# Reading a minibinder's interface with a CHC2 zinc finger

The surface this minibinder covers is a stretch of strands and their connecting loops, where aromatic rings lie among charged and polar side chains. It belongs to a zinc finger CHC2-type domain-containing protein from the Parcubacteria group.

Target sequence: MGAERHIKRLKWLLYSKNKQTSDKGRITQSDIEYAGSVPLEELVDVQLRTGGKTLFGLCPFHEERSPSFHIYPEQNRWHCFGCGESGDSITFIQLRQGLGFIEAVKYLTGLSV

Starting binder, 92 residues: QRRRLPNGRYYDLDYVLEELMPDVDYSPEEVAELIRNARRNARRNIRRLRAGRASPAERAKLRERLAMKIAMARHLGYPGADRYARILRELQ

Predicted complex (target, then binder):
């Protein structure tokens, strides 16, 4: 429990330190890698149940009564077997917020949109 | 086989079946509804693919959606999923 929070904080600190030295406003590969690593369980705004090694719930992208939206925390990916959408944290934010790729990366890294 | 996913959006049936099937304990009511939904959506996607009016991007998305429906239905024990899998293979 505490170790996971500590590791997350260290990753953010390393990322933010490196970003202070990069070109302002431009998206780098490091930005993309960090954005994709933001845990989906912190981004998803629907109620989730534990299902073995996955989390699952009702899909935020289409209406349904049975849960078909799945998160695979070890891979940090999601799939909806109801509507067929899938992706990582960047794709999730693109669909959830209606953003393009660059804007979704900026959203996830805290950069100005 | 693992795939490099351009923009995180591409899957085929084998990848879904082998890597993504959920370890989830659905209720009998949830199973029944998921199978009904999979059948309905698979038929819809097949009709759209057969109509030949989808753009290449739309076609790729429809094929991915069909693969996910087939994989879920097969995982849930629906025997008709094999017919849909055959159709997907034919609708390249």
């Amino acid at each position: 429990m505490g170790a996971e929070r500590h590791i997350k904080r260290l990753k953010w600190l390393l990322y933010s330190k490196n970003k202070q030295t990069s070109d302002k406003g431009r998206i780098t590969q490091s930005d993309i890698e960090y954005a994709g690593s933001v845990p989906l369980e912190e981004l998803v705004d629907v109620q989730l149940r534990t299902g073995g090694k996955t989390l699952f719930g009702l899909c935020p992208f289409h209406e349904e009564r049975s849960p078909s939206f799945h998160i695979y925390p070890e891979q940090n990916r999601w799939h909806c077997f109801g509507c067929g959408e899938s992706g990582d944290s960047i794709t999730f934010i693109q669909l959830r917020q209606g953003l393009g790729f660059i804007e979704a990366v900026k959203y996830l890294t805290g950069l100005s949109v | 086989q693992r795939r490099r996913l351009p923009n995180g959006r591409y899957y085929d049936l084998d990848y879904v079946l082998e890597e993504l099937m959920p370890d989830v304990d659905y209720s009998p009511e949830e199973v029944a509804e998921l199978i009904r939904n999979a059948r309905r959506n698979a038929r819809r996607n097949i009709r759209r693919l057969r109509a030949g009016r989808a753009s290449p991007a739309e076609r790729a998305k429809l094929r991915e959606r069909l693969a996910m429906k087939i994989a879920m239905a097969r995982h849930l024990g629906y025997p008709g999923a094999d017919r849909y899998a055959r159709i997907l293979r034919e609708l390249q």

The binder lays a long loop across the target's H70, H79 and F81. Its second helix meets the target loop around S66, and its third runs along target residues H79 to S86. Every structure and outcome here reflects a computed view of the interface, with nothing measured in a lab. Each round mutates the running best and is compared with it.

## The long loop and the neighbouring helices

Q: What does D23→E do in the binder's long loop?

A: It scores far above the start and becomes the running best. D23 only grazes target G51 and G52, while the longer glutamate also brushes T54 and F56. Elsewhere, binder K61 gains a hydrogen bond to the target's G84 backbone. These modest changes hardly explain so large a gain.

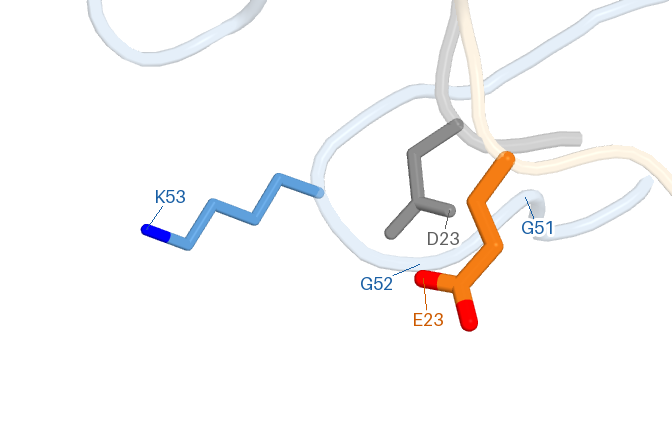
D23→E, with the old side chain in gray, the new in orange, and target G51, G52 and K53 in blue. In every panel, a dashed line is a polar contact in that particular model; some don't hold up in repeat predictions, and the text doesn't count them.

Q: What about reversing a charge in helix 3, with R65→D?

A: The variant scores below the running best. Binder R65 forms a salt bridge with target E85, whereas aspartate finds no lasting partner. The pose shifts, and binder Y11 and L20 lose contact with target H79, suggesting that the arginine helps position the binder.

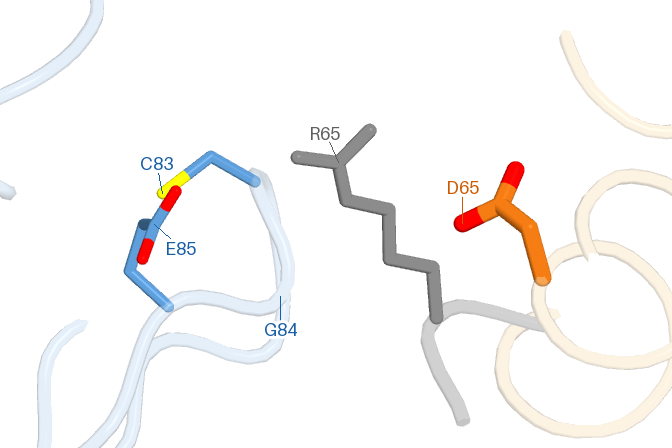
R65→D beside target C83, G84 and E85.

Q: How does E30→Q fare in helix 2?

A: Far below the running best. E30 pairs with target R49 and rests against S66 and P67; with glutamine, the binder cannot be placed reliably. Since the two side chains are similar in size, charge is probably what matters.

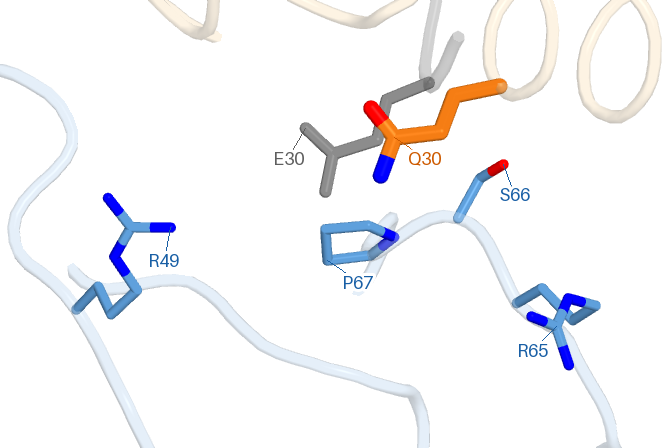
E30→Q near target R49, R65, S66 and P67.

Q: Suppose helix 3 takes M72→F?

A: It scores about level, and methionine stays. Either side chain lies against target F81. As the pose shifts, binder L13 and L17 reach F81 too, while Y11 and L20 lose hydrogen bonds, so gains and losses may cancel.

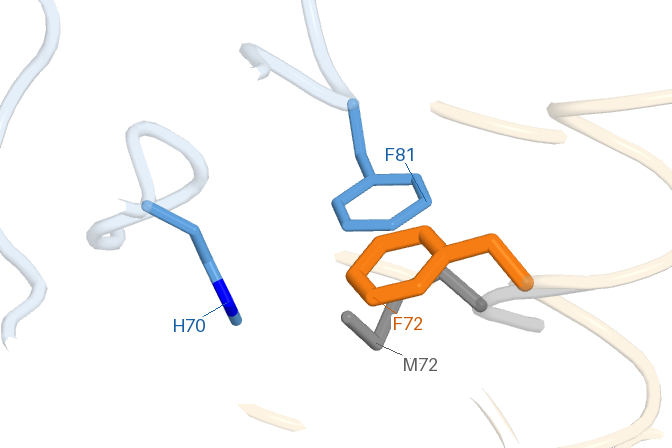
M72→F with target H70 and F81.

Q: What follows from L34→W in helix 2?

A: This round scores far below the running best. Leucine sits against target S66, and tryptophan leaves no trustworthy binding arrangement. Its large ring may not fit beside that loop.

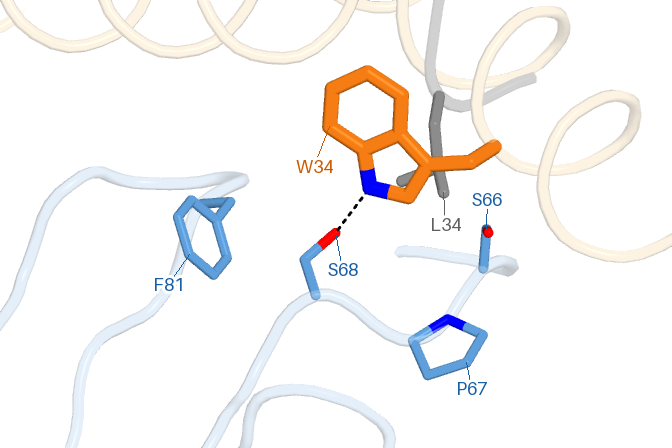
L34→W alongside target S66, P67, S68 and F81.

Q: And R65→Q together with M68→Y, both in helix 3?

A: The pair scores far below the running best. Glutamine touches target C83 in place of the E85 salt bridge. Tyrosine keeps methionine's contacts with target H79 and F81, hydrogen-bonds to H79, and reaches C83 and G84. These added contacts belong to a different pose, and neither mutation can be blamed alone.

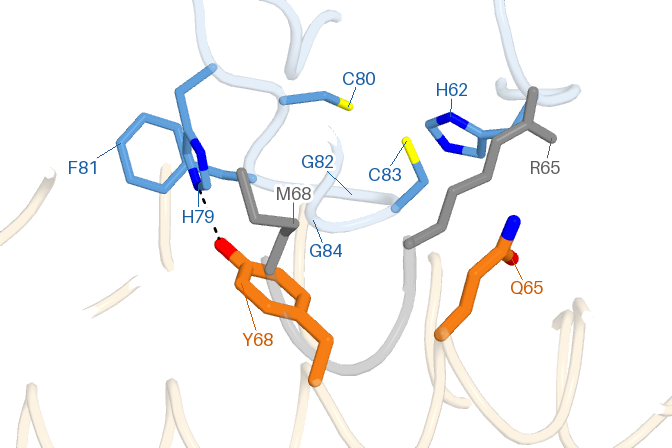
R65→Q and M68→Y near target H79, F81, C83 and G84, with the old binder laid onto the new pose.

Q: Where does L34→K leave the design?

A: Far below the running best. Lysine trades leucine's packing against target S66 for hydrogen bonds to S68 and the P67 backbone, while binder E33 and K61 lose hydrogen bonds of their own. New polar contacts apparently can come at the cost of existing ones.

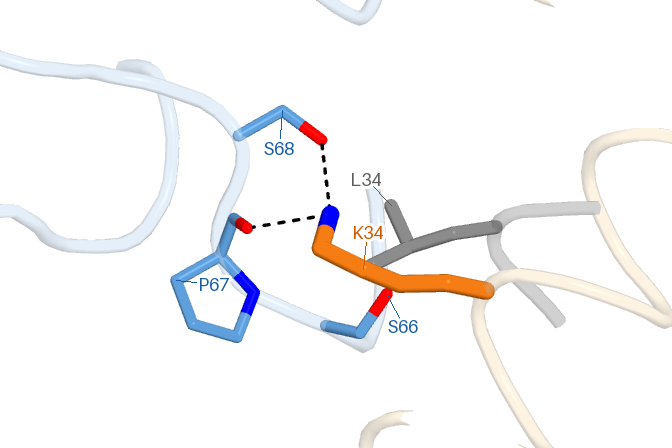
L34→K beside target S66, P67 and S68.

Q: What if helix 3 gains a hydrophobic side chain through R65→L?

A: It scores far below the running best. Leucine cannot form the salt bridge to target E85, and the binder's placement becomes uncertain. Charge alone does not explain why aspartate costs less here.

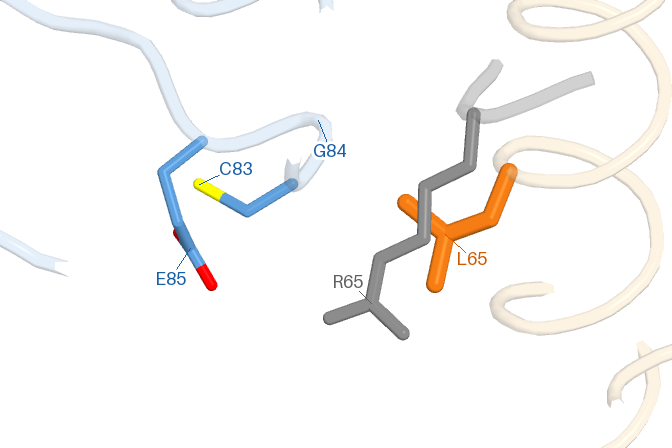
R65→L with target C83, G84 and E85.

## The loop across the target's strands

Q: How do the loop mutations Y11→Q and D25→E do together?

A: They score far below the running best. Y11 hydrogen-bonds to target R77 and leans on H79, while D25 holds target R49 through a salt bridge and a backbone hydrogen bond. No dependable pose emerges, and the two effects cannot be separated.

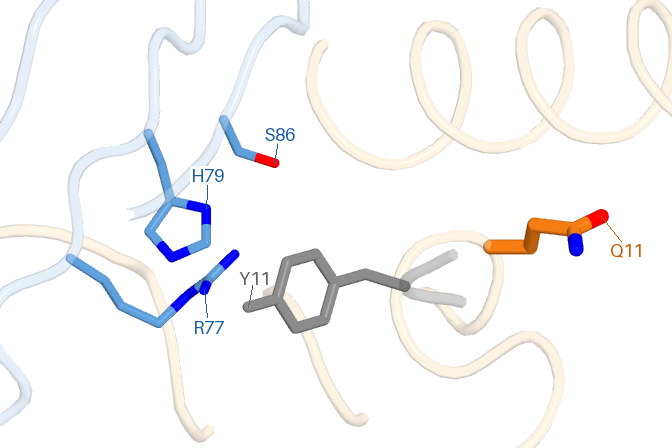
Y11→Q near target R77, H79 and S86, with the variant laid onto the earlier pose.

Q: What about D25→N alone?

A: This also scores far below, with the binder's position unresolved. Asparagine keeps aspartate's size but lacks the charge that pairs with target R49, which points to a role for that salt bridge.

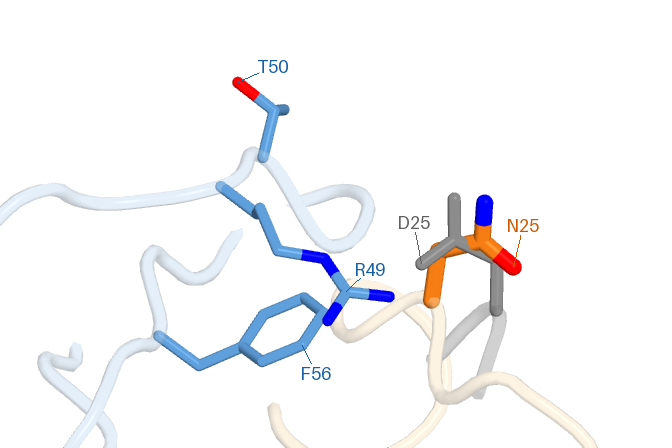
D25→N by target R49, T50 and F56, superimposed on the earlier pose.

Q: What comes of combining Y26→I in the loop with M68→V in helix 3?

A: The result is far below the running best. Y26 lies against target F56 and P67, hydrogen-bonding to H70 and the P67 backbone; binder M68 covers target H79 and F81. The variant has no clear pose, perhaps because shorter, branched side chains cannot reach these partners.

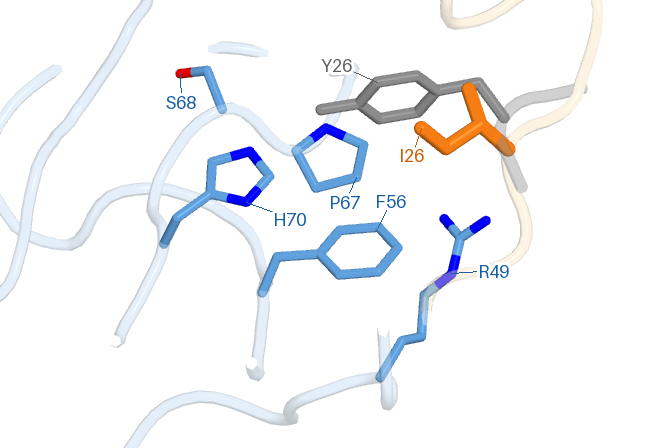
Y26→I among target F56, P67 and H70, overlaid on the earlier pose.

## Around the target's S66 and P67

Q: Suppose helix 2 carries both E33→S and L34→S?

A: The design scores far below the running best. Binder E33 touches the target's R65 and hydrogen-bonds to its S66, which binder L34 also contacts. Two serines may leave too little surface here, and no reliable complex is predicted.

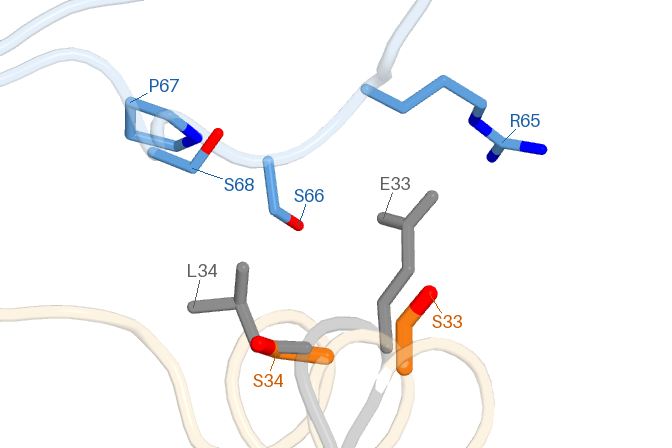
E33→S and L34→S near target R65, S66, P67 and S68, placed on the earlier pose.

Q: How about P6→K with Y26→N, both in loop positions?

A: Together they score far below the running best, and the binding mode is uncertain. P6 has no consistent target contact, so losing the Y26 ring and its bonds to target H70 and P67 is the likelier cause. Replacing proline could also loosen the loop.

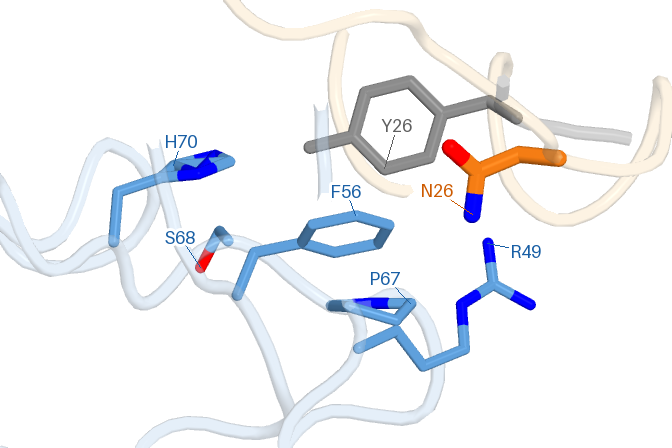
Y26→N with target F56, P67 and H70.

Q: What happens with E33→D in helix 2 and K69→Q in helix 3?

A: The pair scores above the running best, and both are carried forward. Aspartate keeps the hydrogen bond to target S66, adds one to its backbone, and forms a salt bridge with target R65. Glutamine preserves lysine's bond to the target's G82 backbone, while binder K61 loses its bond to target G84. The shorter acid plausibly fits the loop better, though its contribution is not isolated.

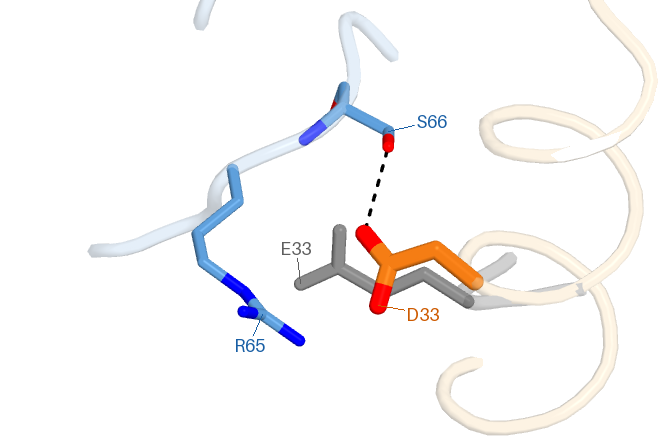
E33→D beside target R65 and S66.

Q: And L34→E in helix 2 combined with M68→F in helix 3?

A: This round lands far below the new running best, without a convincing pose. A charge replaces the leucine against target S66, and a rigid ring replaces the flexible methionine over target H79 and F81. Either could be responsible.

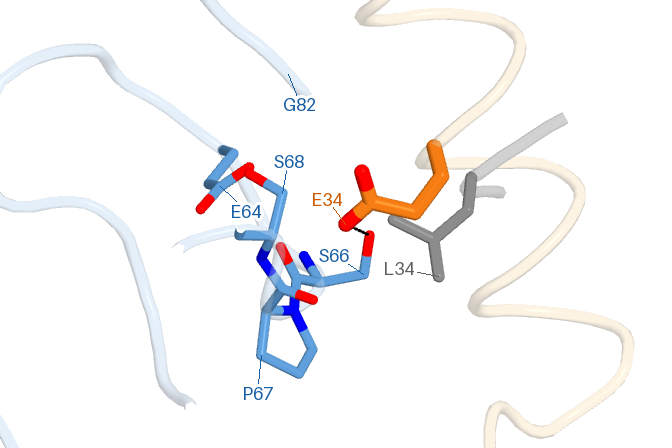
L34→E near target E64, S66, P67 and S68.

Q: What does E30→L do in helix 2?

A: It scores far below the running best. Leucine might still pack against target S66 and P67, but it cannot pair with R49, and the prediction settles on no firm placement.

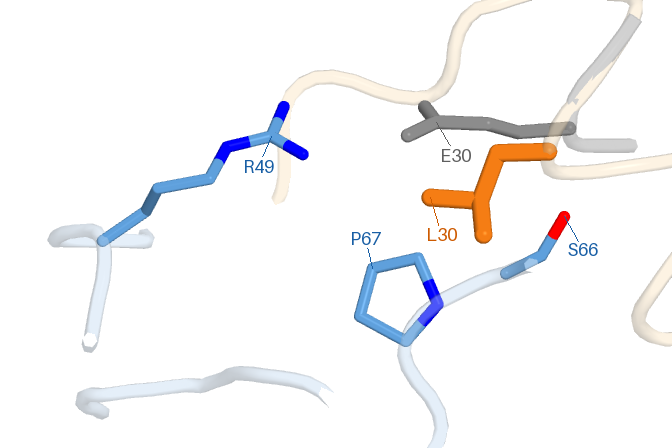
E30→L by target R49, S66 and P67, laid onto the earlier pose.

Q: How does the polar alternative, E30→N, compare?

A: It too scores far below the running best. Asparagine loses the salt bridge to target R49 and only skims F56 and P67. The pose shifts, taking binder P22 off target H70 and F81. Every replacement tried here removes the negative charge, strengthening the inference that it matters.

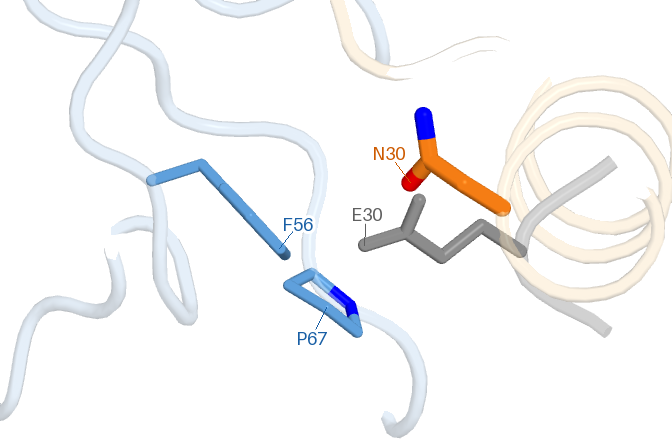
E30→N with target F56 and P67, the old binder laid onto the new pose.

## Beside the target's R77 and H79

Q: What is the effect of Y11→L in the long loop?

A: It scores above the running best and is kept. Leucine stays against target H79 but gives up tyrosine's hydrogen bond to R77. Binder P6 now rests on that arginine, while binder E30 loses contact with target P67. Nonpolar packing seems sufficient at position 11.

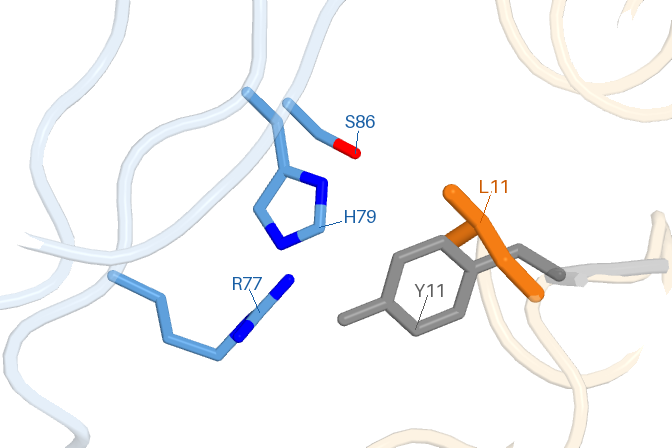
Y11→L beside target R77, H79 and S86.

## The whole interface

The overall best design carries Y11→L, D23→E, E33→D and K69→Q. It scores far above the start, and its interface is predicted with confidence.

Final sequence: QRRRLPNGRYLDLDYVLEELMPEVDYSPEEVADLIRNARRNARRNIRRLRAGRASPAERAKLRERLAMQIAMARHLGYPGADRYARILRELQ

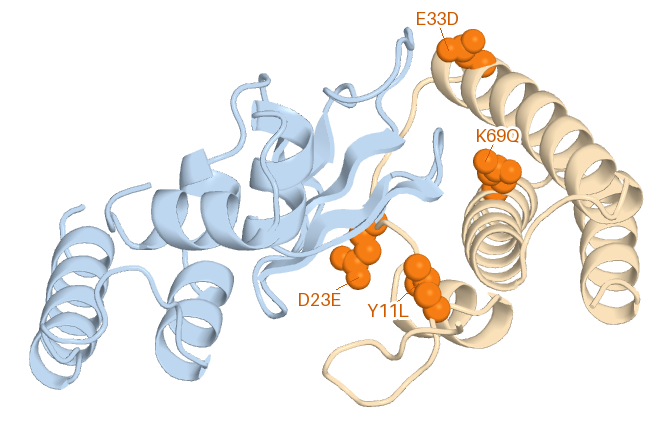
The final complex, with the target pale blue, the binder pale orange, and side chains that differ from the start as orange spheres.

The predictions favor nonpolar cover for the target's rings: binder L11, L20 and M68 on H79, and binder M21, P22, M68 and M72 on F81. Phenylalanine is tolerated at 72 without benefit. They also favor keeping binder Y26, bonded to target H70, although Y26 and M68 are only ever mutated in pairs.

Around that patch, they favor binder R65 facing target E85, leucine at 34 against target S66, and glutamate at 23. Binder D33 and Q69 are favored as a pair, hydrogen-bonding to target S66 and G82 respectively. The acids at binder positions 25 and 30 appear worth keeping, although their salt bridges, like that of D33, are not seen in the final model.

The changes to avoid, by these predictions, are neutralizing binder D25 or E30, replacing its R65, and putting a bulky ring or a lysine at 34, even when the new side chain offers extra hydrogen bonds.